# Redesigning a minibinder for ribonuclease P protein component 4

The target is ribonuclease P protein component 4 from Methanobrevibacter smithii.

Target sequence: MSRGKRPKWMIEIAIERMNILFERAEMEFERHPERSNRYVVLAKKLSTKYNTKIPDKWARRYCKRCNKFLYPGHNATVRLVNEEVNILCGECGHVMKIPYHKEKKNKRRARYESIKKRNDE

Starting minibinder sequence: MSAEEFREKAEDLLDLLGIDYEAGEVFEHEGYLFLPINRKSNGRLSIVRNIDPENPELKDYLVSSENLSSEEIKEKAKEIVEELQ

Computed backbone of the complex, before any changes:
């Protein structure tokens, strides 16, 4: 992957278009899931054409096996198991596993303490 | 597990998935814990369920929660959970 060969403005436009496609996929899923699936296909074509990775938050929103858009909790079963988030695609049965580590507890707690301190002042 | 521990795990799950949400109150039904949420991106109700006490699970119901208060979200979620038996 030759990231250094793409101008920055081209990468930024590609990412912006991917975001738009996935946001449309999210909004249209209930009534037009077939359109949501087409938006995933288009976003992947943009990613390949411009050698630009799909942002992580959207990479978790389609099945890597069947390429259908995933709406977590509806056509995808999502569970926190053994320090991993497991996403089971309800369309084809593929399981995607995302590491869940954290540090998140400490960050979230520190942020809460900071907010409380400000409010008390 | 406690309702507070469950809520923390549920919110961690939602945050990892990048879901923009407003949470209602945890409630108990038949020994299991539930956290109802309004998904702010499209005004839909989802419920994080703790039917397996070590493995919270997100379930969506494709039901509008747009413009519902946290209390209304909780009551709507209770109706759904009770209908599932």
């Amino acid at each position: 992957m030759s990231r250094g060969k793409r101008p920055k403005w081209m990468i930024e436009i590609a990412i912006e278009r991917m975001n738009i496609l996935f946001e449309r996929a999210e909004m249209e899923f209930e009534r037009h899931p077939e359109r949501s699936n087409r938006y995933v296909v288009l976003a992947k074509k943009l990613s390949t054409k411009y050698n630009t990775k799909i942002p992580d938050k959207w990479a978790r929103r389609y099945c890597k096996r069947c390429n259908k858009f995933l709406y977590p909790g509806h056509n995808a079963t999502v569970r926190l198991v053994n320090e991993e988030v497991n996403i089971l695609c309800g369309e084809c049965g593929h399981v995607m596993k995302i590491p869940y580590h954290k540090e998140k507890k400490n960050k979230r707690r520190a942020r809460y303490e900071s907010i409380k301190k400000r409010n008390d002042e | 597990m406690s309702a507070e521990e469950f809520r923390e795990k549920a919110e961690d799950l939602l945050d990892l998935l990048g879901i923009d949400y407003e949470a209602g109150e945890v409630f108990e039904h038949e020994g299991y814990l539930f956290l109802p949420i309004n998904r702010k991106s499209n005004g839909r109700l989802s419920i994080v369920r703790n039917i397996d006490p070590e493995n919270p699970e997100l379930k969506d119901y494709l039901v509008s929660s747009e413009n519902l208060s946290s209390e209304e979200i909780k009551e709507k979620a209770k109706e759904i959970v009770e209908e599932l038996q």

All structures and outcomes described here come from computation, not from laboratory measurement.

## Step 1: L58F

Q: What does L58F, a larger aromatic side chain on the binder's fifth strand, do?

A: It is predicted to be neutral. Leucine rests against target P72 and G73 and forms a backbone hydrogen bond with V78. Phenylalanine meets target L80 instead, and the binder settles into a different position, losing hydrogen bonds to target P72 and E26 while its first helix gains contacts with H101 and R108. These changes may offset each other. The starting design remains the reference, the design each new step builds on and is compared with.

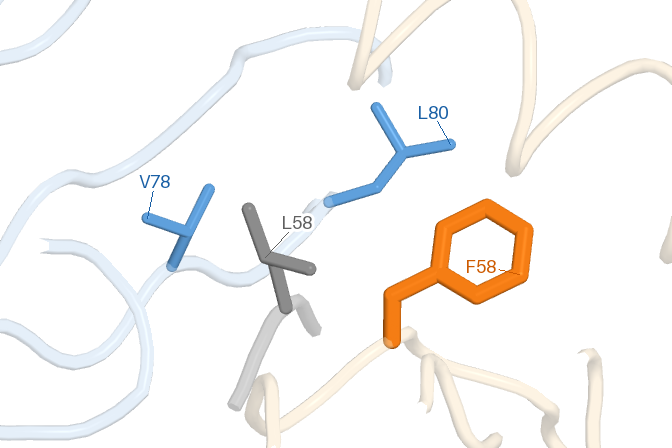
L58F near target V78 and L80, with the old binder overlaid on the new pose, the old side chain gray, the new one orange and target residues blue. In every panel, a dashed line is a polar contact in that particular model; the discussion ignores those that don't recur across predictions.

## Step 2: R39E

Q: What happens when R39E reverses a charge on the binder's third strand?

A: The modelled interaction stays about the same, so the reference keeps R39. Arginine lies against target Y71 and hydrogen-bonds to the backbone of P72. Glutamate keeps the Y71 contact and hydrogen-bonds to that tyrosine instead, but sits near the negative target E26. A new salt bridge from binder E8 to target R109 may compensate for any repulsion.

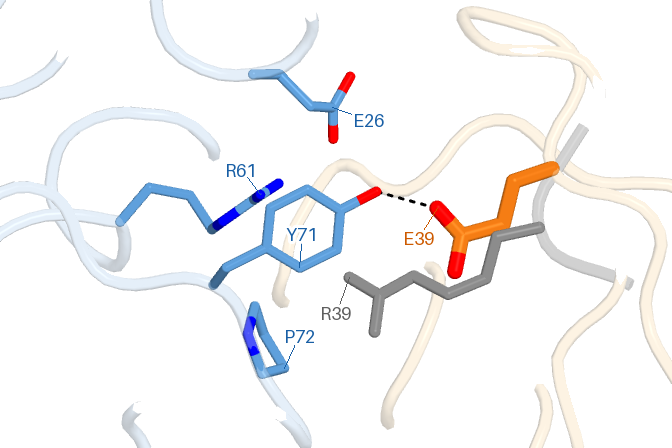
R39E with target E26, R61, Y71 and P72.

## Step 3: L13V

Q: How does L13V, a shorter side chain in the binder's first helix, fare?

A: The prediction is neutral, and leucine stays. L13 touches target V78 and V85, whereas valine contacts L80. One hydrophobic contact appears able to stand in for another here, although new salt bridges from binder E8 and D12 to target K102 could also contribute.

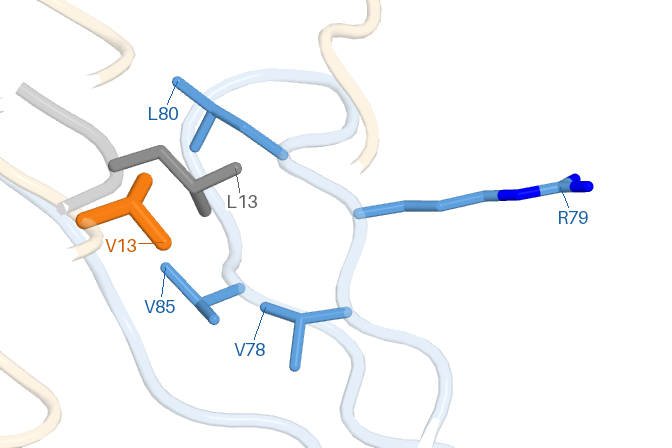
L13V among target V78, R79, L80 and V85.

## Step 4: R39Y

Q: What about R39Y, which puts an uncharged aromatic ring on the third strand?

A: This substitution is also predicted to be neutral and is not kept. Tyrosine reproduces arginine's contact with target Y71 and its hydrogen bond to the P72 backbone, suggesting that the position does not need a positive charge. Elsewhere, polar links to target E26 and E30 give way to salt bridges with K105 and R109.

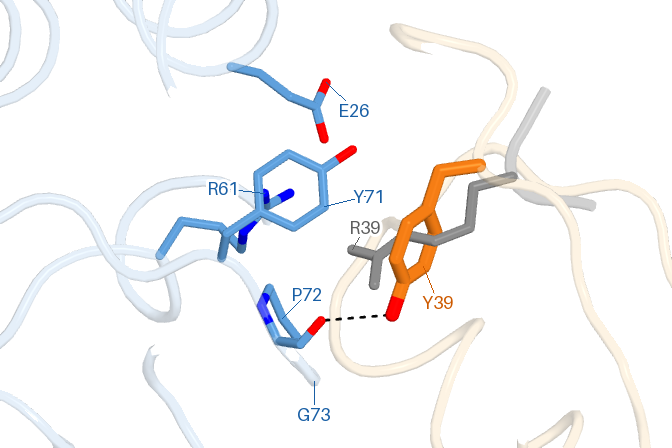
R39Y beside target E26, R61, Y71, P72 and G73.

## Step 5: K9E+N55V+E57T

Q: What comes of changing the first helix and fifth strand together with K9E+N55V+E57T?

A: The modelled interaction is essentially unchanged, and the reference stands. Binder E9 keeps lysine's contact with target L80 and adds a salt bridge to K102. Binder V55 nestles against target R79, L80 and V81, a stretch that asparagine only grazes. However, binder T57 largely gives up glutamate's contacts with target T77 and R79, so gains and losses may cancel.

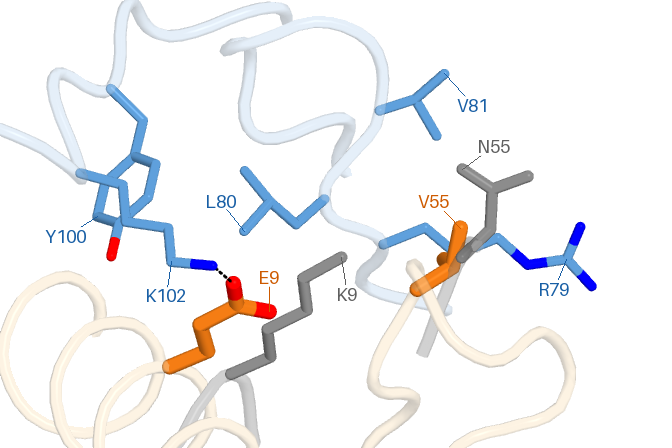
N55V and K9E with target R79, L80, V81, Y100 and K102.

## Step 6: L16I

Q: Does L16I, which moves a side-chain branch in the first helix, make a difference?

A: Yes, the modelled interaction gets stronger, and this design becomes the reference. Both residues make a backbone hydrogen bond to target R60 and touch V85. In this model, isoleucine trades leucine's packing against target R60 and I98 for contact with Y100. Since the two side chains are equal in size and similarly hydrophobic, shape is the likely explanation.

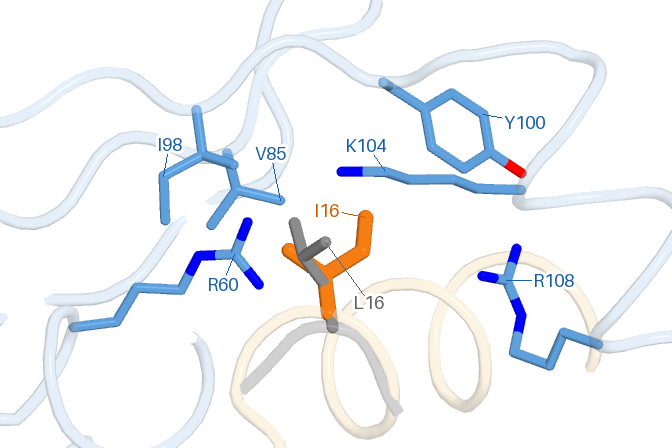
L16I with target residues including R60, V85, I98 and Y100.

## Step 7: S46H

Q: What is the effect of S46H on the binder's fourth strand?

A: It is predicted to be deleterious and is dropped. Serine has no consistent partner, and histidine only brushes target Y71. The binder moves, losing its contacts from K9 to target L80 and from I16 to target V85, along with the backbone hydrogen bond from P56 to target L80. New salt bridges to target K104 apparently do not make up for this.

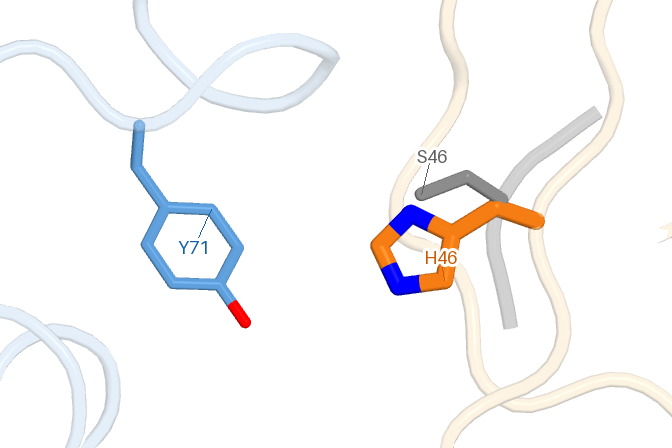
S46H and target Y71.

## Step 8: P56I

Q: How does the fifth strand respond when P56I replaces its proline?

A: The substitution is predicted to be beneficial and joins L16I in the reference. Isoleucine preserves proline's backbone hydrogen bond with target L80 and adds packing against that leucine. Nearby, binder N55 gains a hydrogen bond to the backbone of target N82, and binder L58 now leans on target V78. Isoleucine suits an extended strand and offers more hydrophobic surface, either of which could explain the gain.

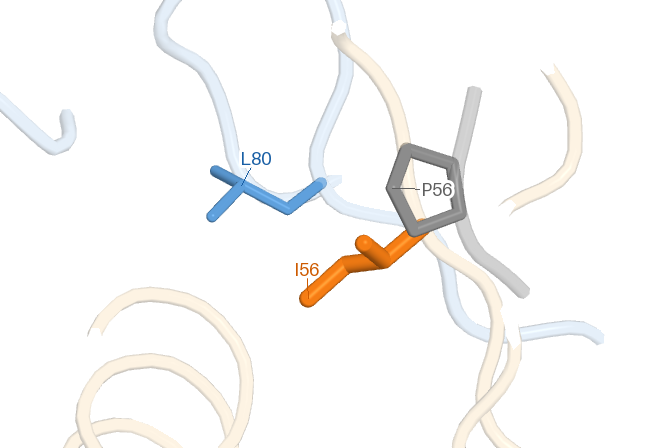
P56I next to target L80.

## Step 9: N42V+L45F+S46H

Q: What does N42V+L45F+S46H do in the fourth strand and the loop before it?

A: The combination comes out neutral in the prediction and is not carried forward. Binder V42 exchanges asparagine's hydrogen bond to target Y71 for contacts with E26 and M27. Binder H46 now lies against Y71, while position 45 stays off the interface. Binder R39 loses its hold on target Y71 and P72, but also escapes the like charge of R61. Contacts seem to be redistributed without net benefit.

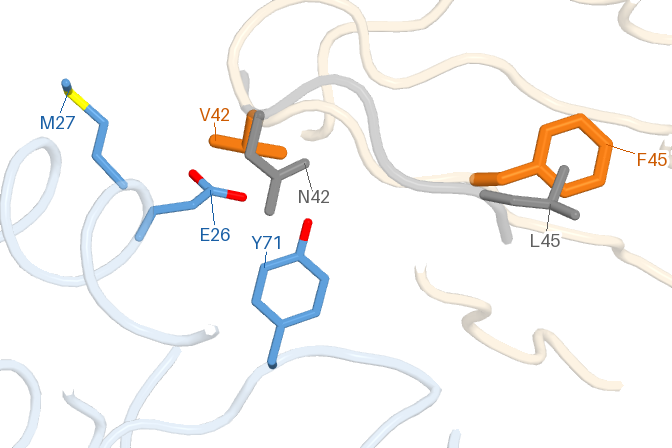
N42V and L45F with target E26, M27 and Y71.

## Step 10: E4D+I51N+L58W

Q: What follows from E4D+I51N+L58W, spanning the first helix and the fourth and fifth strands?

A: The modelled interaction gets weaker, so the reference is unchanged. Position 4 has no lasting contact either way, and binder N51 loses isoleucine's contact with target R79. Binder W58 leaves target P72 and V78, moving its packing and backbone hydrogen bond to L80. The displaced binder also loses first-helix contacts with target V78 and V85. Both aromatic replacements of L58 thus accompany a move toward L80, but phenylalanine is predicted to be neutral, and tryptophan's own effect is not isolated.

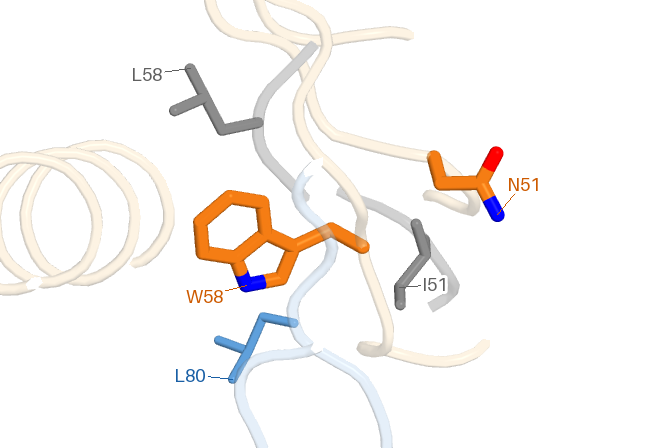
L58W and I51N with target L80, the old binder overlaid on the new pose.

## Step 11: L35F+N42V+S46H

Q: How does L35F+N42V+S46H fare, with its phenylalanine on the third strand?

A: This set is predicted to be deleterious and is discarded. Neither residue at position 35 engages the target. Binder V42 gives up asparagine's hydrogen bond but touches target E26 and Y71, while binder H46 gains packing and a hydrogen bond with Y71. Meanwhile, binder D60 and L62 lose contact with that tyrosine. Histidine may compete for space there, though the three effects cannot be separated.

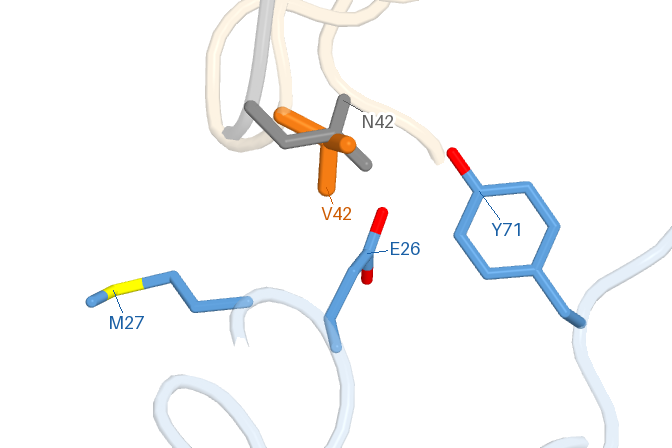
N42V, one of the three substitutions, with target E26, M27 and Y71.

## Step 12: N42V

Q: What does the loop substitution N42V do alone?

A: The modelled interaction holds steady, and the reference keeps asparagine. Valine again replaces the hydrogen bond to target Y71 with packing against E26 and M27, apparently an even trade. This suggests that the loss in step 11 depends on adding L35F, S46H or both.

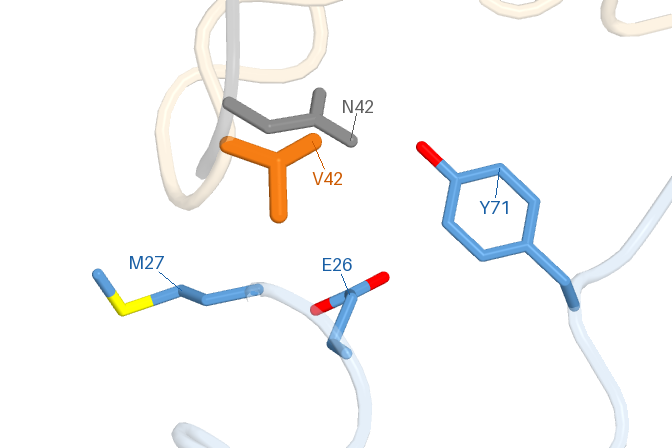
N42V alone, with target E26, M27 and Y71.

## Step 13: I16M+L62D+L68P

Q: What happens with I16M+L62D+L68P, which alters the first helix and two loop positions?

A: The result is a weaker modelled interaction, and none of the three is kept. Binder M16 retains the backbone hydrogen bond to target R60 and touches R60 and V85, but lacks isoleucine's contacts with I98 and Y100. Binder D62 loses leucine's contacts with target E30, Y71 and H74, while position 68 stays out of contact. The backbone hydrogen bond from binder D60 to target G73 also disappears. Several of these losses could contribute.

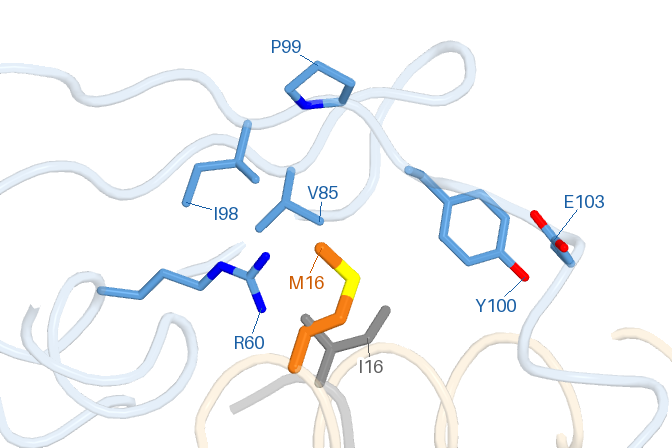
I16M with target residues including R60, V85, I98 and Y100.

## Step 14: R44G

Q: What does removing a fourth-strand side chain with R44G do?

A: It is predicted to be deleterious, so arginine stays. Binder R44 forms a salt bridge with target E30, and glycine offers no replacement. New first-helix salt bridges to target K105 and R109 do not rescue the design. The E30 bridge also vanishes in neutral step 4, so its loss may be only part of the cause, with glycine perhaps loosening the strand.

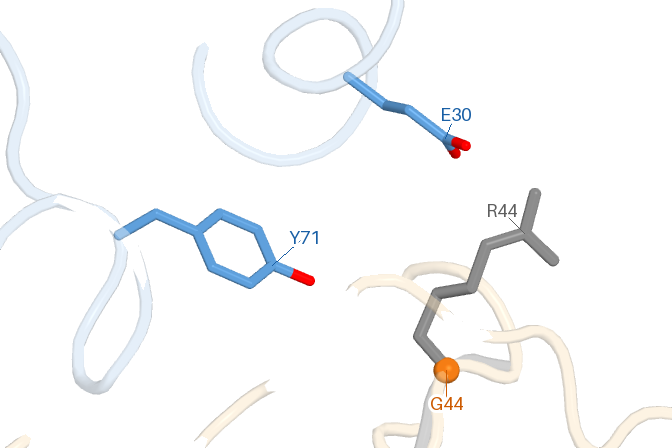
R44G near target E30 and Y71.

## Step 15: R44I+K59R+L62P

Q: And R44I+K59R+L62P, across the fourth and fifth strands and the following loop?

A: The modelled interaction weakens, leaving the reference in place. Binder I44 cannot form the salt bridge and only skims target E30. Binder R59, like the lysine it replaces, hardly reaches target G73, and binder P62 loses leucine's contacts with target E30, Y71 and H74. The outcome fits a useful role for R44, although proline could also disturb the loop.

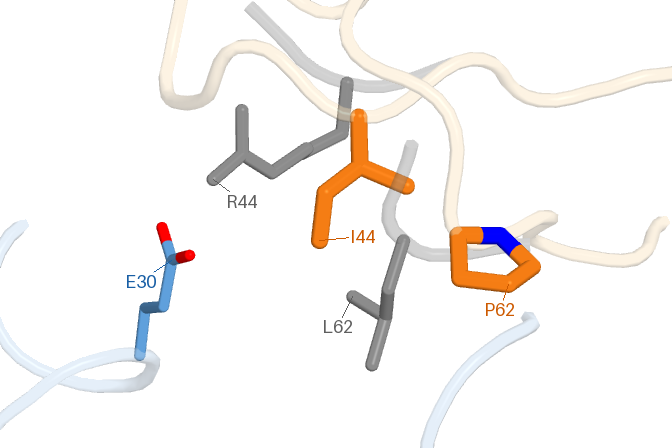
L62P and R44I with target E30, the old binder overlaid on the new pose.

## Step 16: L35F+N42V+L62G

Q: What does L35F+N42V+L62G do, pairing a third-strand substitution with two in loops?

A: It is predicted to be beneficial, and all three enter the reference. Position 35 still has no regular target partner. Binder V42 trades the hydrogen bond to target Y71 for contact with E26. Binder G62 sheds leucine's packing against target E30, Y71 and H74, while binder D60 gains contact with H74. Since N42V alone is predicted to be neutral, the gain seems to need L35F, L62G or both. Glycine may let the loop settle differently, but the contacts do not clearly explain the result.

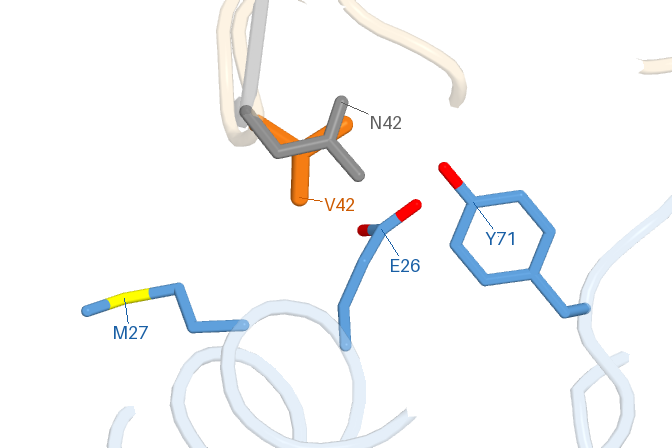
N42V from this combination, with target E26, M27 and Y71.

## The final design and what the target favors

The best design carries L16I+L35F+N42V+P56I+L62G, and its modelled interaction is far stronger than that of the starting design.

Final sequence: MSAEEFREKAEDLLDILGIDYEAGEVFEHEGYLFFPINRKSVGRLSIVRNIDPENIELKDYGVSSENLSSEEIKEKAKEIVEELQ

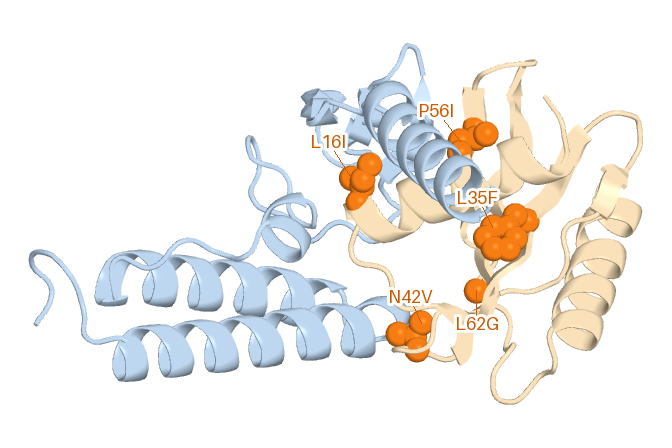
The final complex, with the target pale blue, the binder pale orange and side chains that differ from the start shown as orange spheres.

The predictions favor a binder strand that pairs with the target's backbone: binder positions 56, 58 and 60 hydrogen-bond to target L80, V78 and G73, respectively. Isoleucine is preferred over proline at 56, where it also covers L80. Leucine at 58 maintains this alignment, whereas aromatic replacements accompany a displaced binder and no predicted gain.

Beside that strand, hydrophobic binder residues at 13, 16 and 17 cover target V78, L80, V85, I87 and I98. Isoleucine is favored at 16, and leucine or valine serves at 13. Binder D12 adds a hydrogen bond to target Y100.

At the more polar end of the interface, the predictions favor keeping binder R44 opposite target E30, while binder S41 and V42 meet target E26. Binder position 39 accepts arginine, glutamate or tyrosine against target Y71. Position 62 can do without a large side chain, at least when glycine comes with F35 and V42.

The models argue against glycine at binder position 44 and give no support to histidine at 46. Aspartate or proline at 62 deserves caution, though each appears only in a combination. Extra salt bridges to the target helix carrying K102, K105 and R109 arise in both neutral and deleterious steps, so they are a poor guide to stronger predicted binding.